Engineer: A lone tryptophan sits among the tyrosines and lysines of this site on a bacterial DUF2116 family Zn-ribbon domain-containing protein. The target sequence is: MKKCPVCESVIVGRTDKKFCSAKCKSVHQYETRQQTEAFYLEVDRQLKINRKILKTYNYKGYTTVRKSALLNDGFNPGFFTHYWKNSRGDVYFFVYDYGFLDLKKSGKNKYLIVQWQEYMRK

The starting antibody Fv, numbered sequentially along each chain, is: VH: QVQLVQSGAEVKKPGASVKVSCKAFGYTSTDYYIHWVRQAPGQGLEWVGWINFRDGDTRYAQKFQGRVTMTRDTSISTAYMELSRLRSDDTAVYYCARSELPTPFLFESWGQGTMVTVSS VL: DIQMTQSPSSVSASVGDRVTIACQASQYISDALNWYQQRPGKAPQLLIYAADVLESGVPSRFSGSGSGTDFTLTINSLQPEDFATYYCQQYRDLPLTFGGGTKLEIK

In silico complex, binder last:
Amino acid sequence: MKKCPVCESVIVGRTDKKFCSAKCKSVHQYETRQQTEAFYLEVDRQLKINRKILKTYNYKGYTTVRKSALLNDGFNPGFFTHYWKNSRGDVYFFVYDYGFLDLKKSGKNKYLIVQWQEYMRK
Amino acid sequence: QVQLVQSGAEVKKPGASVKVSCKAFGYTSTDYYIHWVRQAPGQGLEWVGWINFRDGDTRYAQKFQGRVTMTRDTSISTAYMELSRLRSDDTAVYYCARSELPTPFLFESWGQGTMVTVSS
Amino acid sequence: DIQMTQSPSSVSASVGDRVTIACQASQYISDALNWYQQRPGKAPQLLIYAADVLESGVPSRFSGSGSGTDFTLTINSLQPEDFATYYCQQYRDLPLTFGGGTKLEIK
């Protein structure tokens, strides 16, 4: 007799049935994913946080913000998906569709926040 | 080192049109905006509008809507501003200015200016 | 439209002086403000963007400050080449708008 791996109830029905209910199947899939993909989910979570923070500050598609403000909100500049370099050699790091540029060469502790544009594919 | 070179001075009568050109040298990408900014003699700066050089999208200040047309020819790296139904108060130096995407608000490079004189 | 008011409209100063120019927006613009320098007979040149970030190649004697509606351009130890007209410009909303300018004259 097979028992449900989620609630430990006896499974009644077809011999290929693995869970007592659709609810228990969904719970098992969720819990397994949390255990086996912990690092991927950690990175994915931080990328989502970063994107949300950049989007919140990105008024009208471009703005500047103090680094401390982003960091206090939970931004981690080490987590991005890709980069783009403009014609002047400035490197923009993107978290999906929102990007940031470190303004360190002007001596200011700010990021310039931008939105991804189609011309950047090059 | 982008250089913007504008067409020469124009003298026009009221009611005429003028078309000013702005050619970019030293960078051949289309990834920029061209702004037009005018300055009447002894006066401050006034934004006329912009054109996205890549896709041709334009925005005009309301004051000029209906009288101004901005165009570009990507094959010769040239932008144009045409102002119609000229009046004496359109007398000004007209500058083109370039902003590199994604920052369409920074006027990083300017043309030398084109004096347009409207007199009867 | 966002109106930009500069003060003073002109200032006389000597080489070596410290000069402060004010710019006020008619509504909140965060730090979406640029400063330009226009020497006589020349096109304007970008000095400062994002209220306080110096454009590449701009001498460190120029500085910007402010946020919201009140902004300041400061020039420390004026040089002969600094005698020009200065404009602020907001980029929070279209249309892009300039201040009326501040003419800095040699005394």

Analyst: All structures and binding outcomes here are computational predictions, and none has been measured experimentally.

Engineer: What about VL p.Tyr91Arg and p.Asp93Ile? Tyr91 rests against target Tyr62, while Asp93 hydrogen-bonds to target Tyr59 and pairs with Lys60.

Analyst: Together they are expected to hurt badly, and no reliable pose emerges. Arginine may be unwelcome near target Lys60, but the two effects cannot be separated.

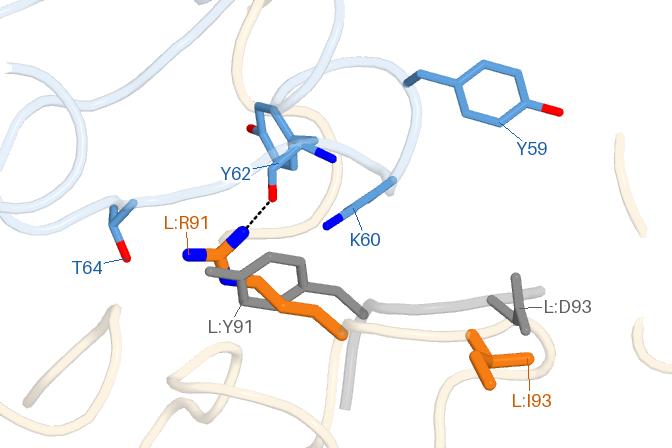
VL p.Tyr91Arg and p.Asp93Ile, with old side chains gray, new ones orange, and target Tyr59, Lys60, Tyr62 and Thr64 blue. Dashes in these pictures mark polar contacts in a single prediction; the text goes by what most predictions agree on, which may be fewer bonds.

Engineer: And VH p.Asp31Glu with p.Phe105Tyr? Asp31 grazes target Tyr119, and Phe105 lies against target Tyr62.

Analyst: This design comes out behind the start in the prediction. Both side chains grow, but without a dependable pose the cause is unclear.

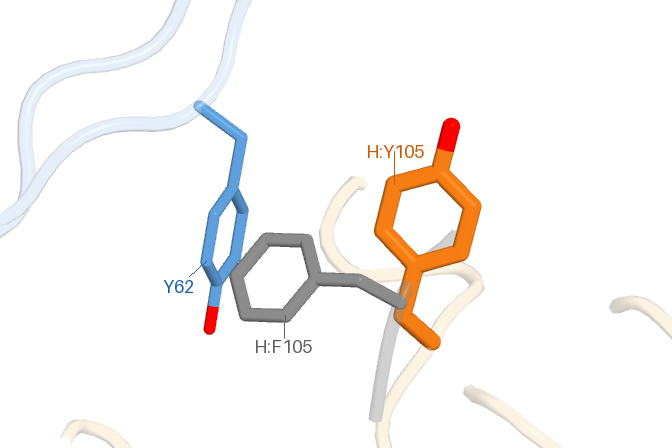
VH p.Phe105Tyr beside target Tyr62.

Engineer: How about VH p.Thr103Met and p.Glu108Gln with VL p.Tyr91Met? The originals meet target Leu112, Arg88 and Tyr62 respectively, the glutamate through a salt bridge.

Analyst: The prediction is about level. VH Met103 and Gln108 keep their partners, minus the salt bridge, while VL Met91 only brushes target Tyr62. Some VH packing elsewhere disappears, perhaps offset by methionine suiting the target's leucine.

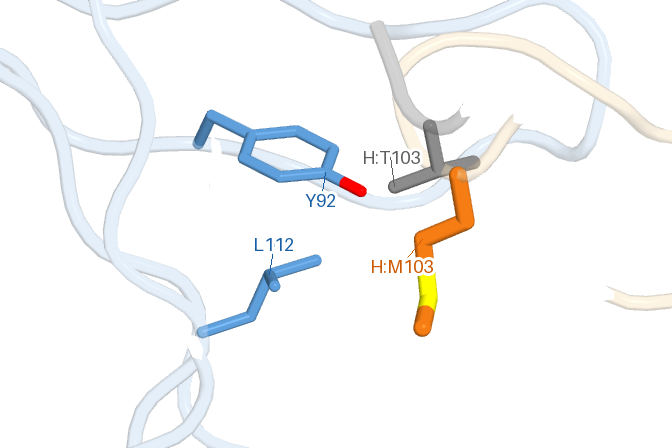
VH p.Thr103Met near target Tyr92 and Leu112.

Engineer: What if VH p.Glu108Gly removes that partner of target Arg88, while VL p.Arg92Tyr replaces an arginine lying on target Tyr59?

Analyst: Little change is expected, so the start stays. VH Gly108 makes no lasting contact, VL Tyr92 hydrogen-bonds through its backbone to target Lys60, and VL Asp93 loses its bond to target Tyr59. The salt bridge to target Arg88 looks dispensable.

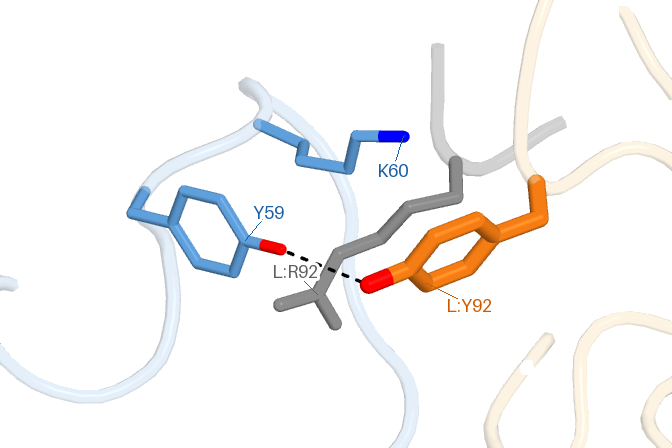
VL p.Arg92Tyr with target Tyr59 and Lys60.

Engineer: Take VH p.Thr103Ile and VL p.Asp52Met. Thr103 touches target Leu112, and Asp52 forms salt bridges with target Arg66 and Lys110 while touching Lys108.

Analyst: They come out far behind in the prediction, with no trustworthy pose. Removing a negative charge from that basic cluster is a likely cause, though the isoleucine may contribute.

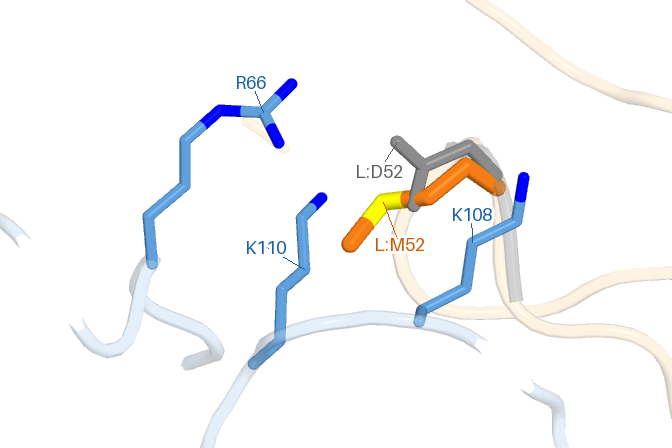
VL p.Asp52Met laid onto the earlier pose, with target Arg66, Lys108 and Lys110.

Engineer: And VH p.Arg54Tyr with VL p.Leu94Asp? Arg54 leans on target Tyr119, while Leu94 has no steady partner.

Analyst: These are expected to help, and both enter the best design so far. VH Tyr54 sits against target Tyr119, and VL Asp94 just reaches target Lys60. Aromatic packing, charge attraction or both could account for it.

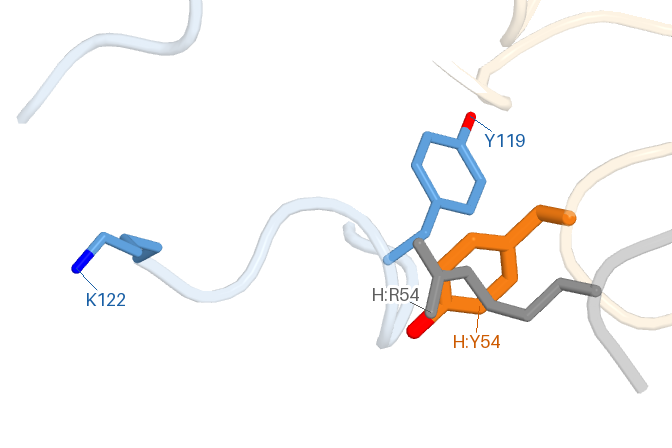
VH p.Arg54Tyr near target Tyr119 and Lys122.

Engineer: From there, what about VH p.Leu101Asn and p.Phe105Pro with VL p.Asp93Arg? Leu101 contacts target Tyr119, Phe105 spans target Tyr62 and Leu112, and Asp93 bonds to target Tyr59 and Lys60.

Analyst: The combination is expected to hurt severely, and its placement is uncertain. It plausibly sacrifices hydrophobic packing while bringing positive charge toward a target lysine.

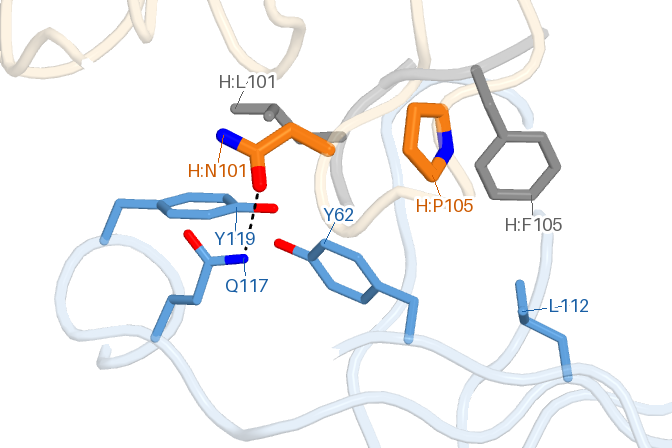
VH p.Leu101Asn and p.Phe105Pro among target Tyr62, Leu112, Gln117 and Tyr119.

Engineer: How do VH p.Asp31Asn and p.Leu101Pro fare? Asp31 skims target Trp84, Ser87 and Tyr119, and Leu101 rests on that same tyrosine.

Analyst: They roughly tie with the best design so far in the prediction and are not kept. Both new residues lie against target Tyr119, so proline may supply enough nonpolar surface to replace leucine.

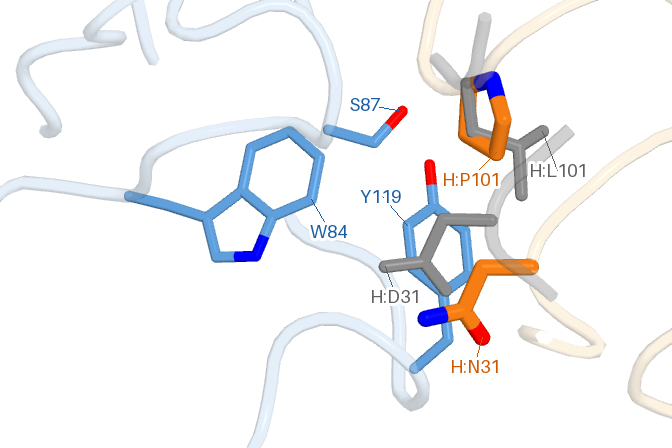
VH p.Leu101Pro and p.Asp31Asn with target Trp84, Ser87 and Tyr119.

Engineer: And VH p.Tyr54Arg with p.Phe105Tyr? Tyr54 touches target Tyr119, and Phe105 touches target Tyr62 and Leu112.

Analyst: No real difference is predicted, and neither is adopted. VH Arg54 still meets target Tyr119 and VH Tyr105 meets target Tyr62, though packing on target Leu112 fades. This cautions against crediting VH Tyr54 alone for the earlier gain, or blaming VH Tyr105 alone for the earlier loss.

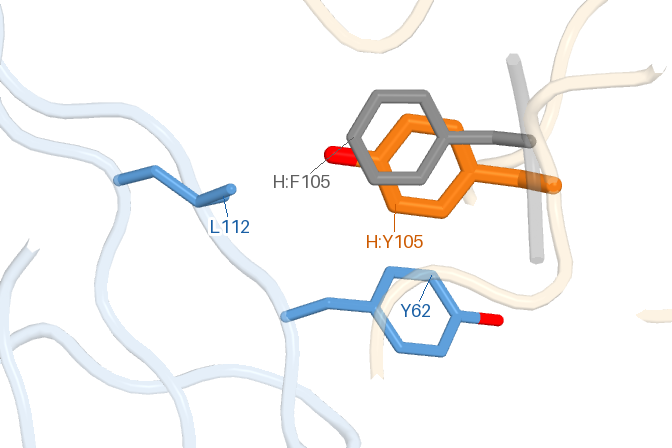
VH p.Phe105Tyr near target Tyr62 and Leu112.

Engineer: What of VL p.Leu54Thr and p.Arg92Ile? Leu54 brushes target Ser106, while Arg92 lies on target Tyr59 and bonds through its backbone to target Lys60.

Analyst: The pair comes out behind in the prediction. VL Ile92 keeps only the backbone bond, Thr54 makes no steady contact, and Asp93 loses its bonds to target Tyr59 and Lys60. New links from VL Glu55 to target Arg88 and VL Tyr91 to target Lys60 apparently cannot compensate.

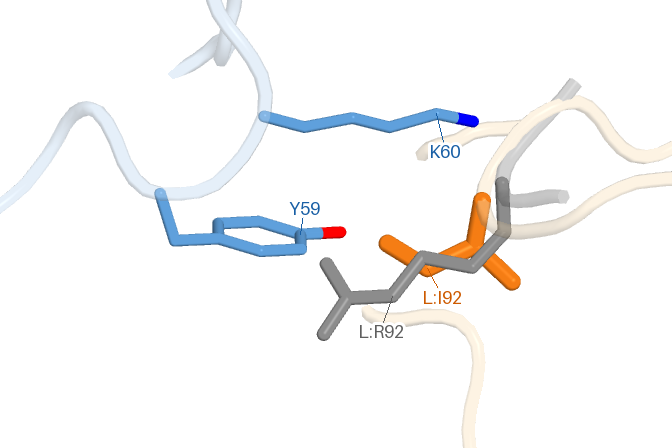
VL p.Arg92Ile beside target Tyr59 and Lys60.

Engineer: Consider VL p.Ala32Ser and p.Tyr49Ser. Ala32 has no stable contact, and framework Tyr49 presses on target Leu103.

Analyst: This design comes out ahead in the prediction, so both mutations carry forward. VL Ser32 hydrogen-bonds to the backbone of target Thr64, while VL Ser49 lets go. The pose shifts, trading some contacts for hydrogen bonds from VH Asp31, Tyr33 and the Leu101 backbone to target Ser87, Tyr119 and Asn86 respectively. The added hydroxyl, the reduced bulk or both may allow a better fit.

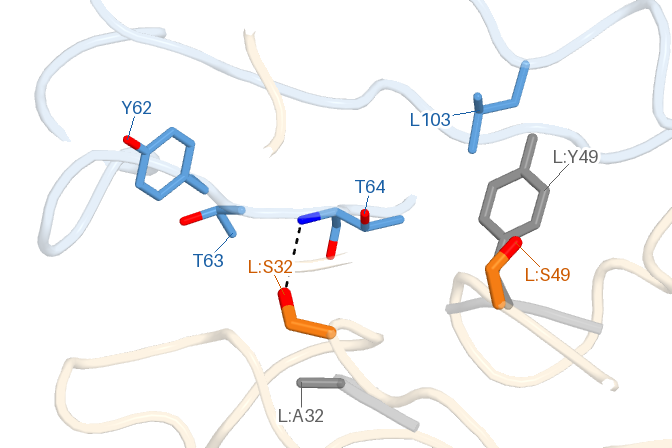
VL p.Ala32Ser and p.Tyr49Ser with target Tyr62, Thr63, Thr64 and Leu103.

Engineer: How about VH p.Tyr33Pro with VL p.Ser30Gly and p.Val53Gly? Tyr33 bonds to target Tyr119, Ser30 to the target Thr64 backbone, and Val53 touches target Ser106 and Lys108.

Analyst: They are expected to hurt greatly, and no convincing pose remains. Each removes a contacting side chain, and proline and glycine may also disturb the loops.

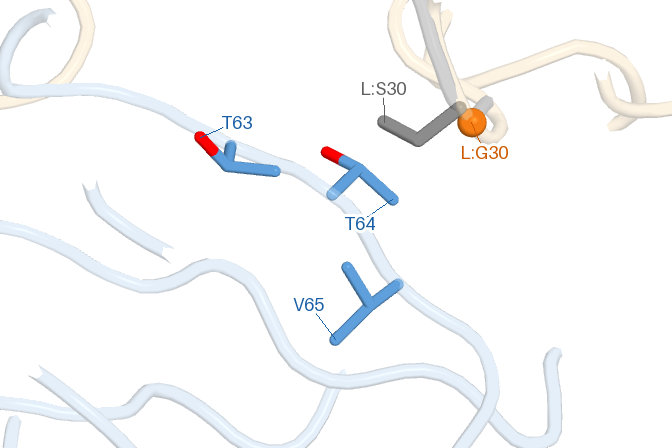
VL p.Ser30Gly near target Thr63, Thr64 and Val65.

Engineer: And VH p.Asn52Lys with VL p.Ser32Gln? Asn52 grazes target Tyr119, and Ser32 holds the backbone of target Thr64.

Analyst: The prediction puts this far behind. VH Lys52 still only grazes the tyrosine, and VL Gln32 bonds to target Thr63 instead. Despite some new packing, VH Asp31, VH Tyr33 and VL Ser30 lose their hydrogen bonds. Longer side chains may push that network out of register.

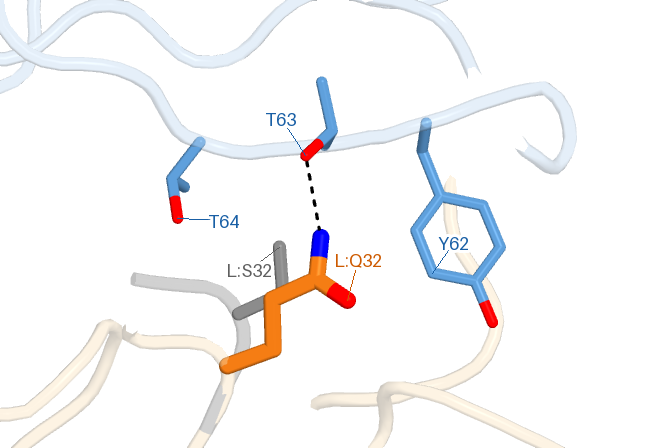
VL p.Ser32Gln beside target Tyr62, Thr63 and Thr64.

Engineer: What about VH p.Leu101Ile and VL p.Asp31Ala? Leu101 meets target Asn86 and Tyr119. Asp31 bonds backbone to backbone with target Thr64 and pairs with target Arg66 and Lys110.

Analyst: These are expected to hurt sharply, leaving the pose unresolved. Lost charge pairing is a plausible reason, although isoleucine's branching could also strain the VH loop.

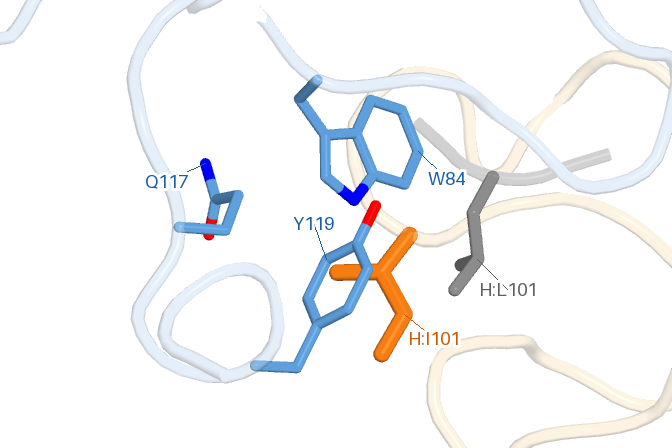
VH p.Leu101Ile with target Trp84, Gln117 and Tyr119.

Engineer: Take VH p.Asn52Tyr and p.Pro102Lys with VL p.Tyr91His. Asn52 skims target Tyr119, Pro102 nestles against target Trp84, Tyr92 and Met120, and Tyr91 hydrogen-bonds to target Thr64.

Analyst: This design falls far behind in the prediction and cannot be placed reliably. A charged lysine probably suits that hydrophobic patch poorly, but its effect is not isolated.

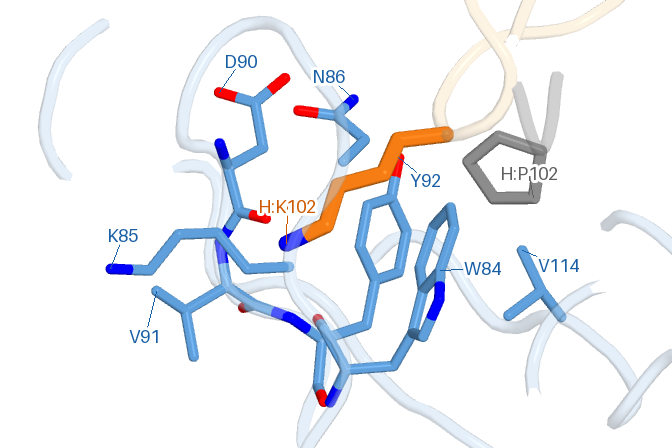
VH p.Pro102Lys laid onto the earlier pose, near target Trp84, Asn86, Tyr92 and Val114.

Engineer: And VH p.Asp57Lys and p.Glu100Leu with VL p.Asp93Ile? Asp57 has no steady partner, Glu100 lies along target Arg88, and Asp93 now simply rests on target Lys60.

Analyst: The set is expected to help and is kept. VH Leu100 lies against target Arg88, VH Lys57 just reaches target Glu118, and VL Ile93 makes no lasting contact. Leucine may suit arginine's nonpolar stem, and lysine may add weak attraction. VL Asp93 is perhaps easier to replace here than at the start because its polar bonds are already gone.

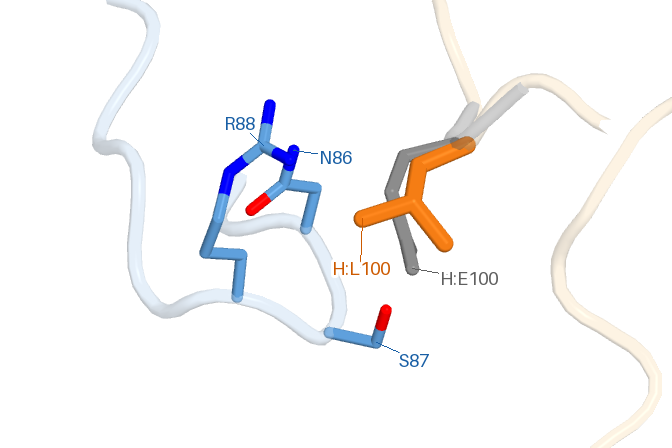
VH p.Glu100Leu beside target Asn86, Ser87 and Arg88.

Engineer: Which design is best overall?

Analyst: That one, which comes out far ahead of the start in the prediction, with a confidently modeled interface. It carries VH p.Arg54Tyr, p.Asp57Lys and p.Glu100Leu, plus VL p.Ala32Ser, p.Tyr49Ser, p.Asp93Ile and p.Leu94Asp. Its sequence is: VH: QVQLVQSGAEVKKPGASVKVSCKAFGYTSTDYYIHWVRQAPGQGLEWVGWINFYDGKTRYAQKFQGRVTMTRDTSISTAYMELSRLRSDDTAVYYCARSLLPTPFLFESWGQGTMVTVSS VL: DIQMTQSPSSVSASVGDRVTIACQASQYISDSLNWYQQRPGKAPQLLISAADVLESGVPSRFSGSGSGTDFTLTINSLQPEDFATYYCQQYRIDPLTFGGGTKLEIK

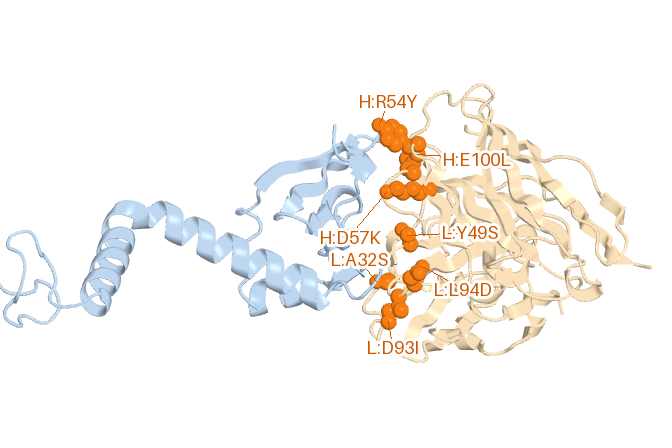
The final complex, with the target pale blue, the binder pale orange, and side chains that differ from the start as orange spheres.

Engineer: So what does this target want from a binder?

Analyst: The predictions favor compact nonpolar packing from VH Pro102 against target Trp84, Tyr92 and Met120. They favor rings or nonpolar side chains at VH 33, 54 and 101 around target Tyr119, and an aromatic at VH 105 against target Tyr62. Target Arg88 accepts leucine at VH 100, while its salt bridge to VH Glu108 seems optional.

On VL, they favor aspartates at 31 and 52 facing target Arg66, Lys108 and Lys110, and small hydroxyls at 30 and 32 for the backbone of target Thr64, alongside a small residue at VL 49. Because the mutations come in groups, the warnings are inferences: avoid neutralizing those aspartates, lengthening VL Ser32, putting charge against the target's tryptophan, or swapping several contact residues for glycine and proline at once.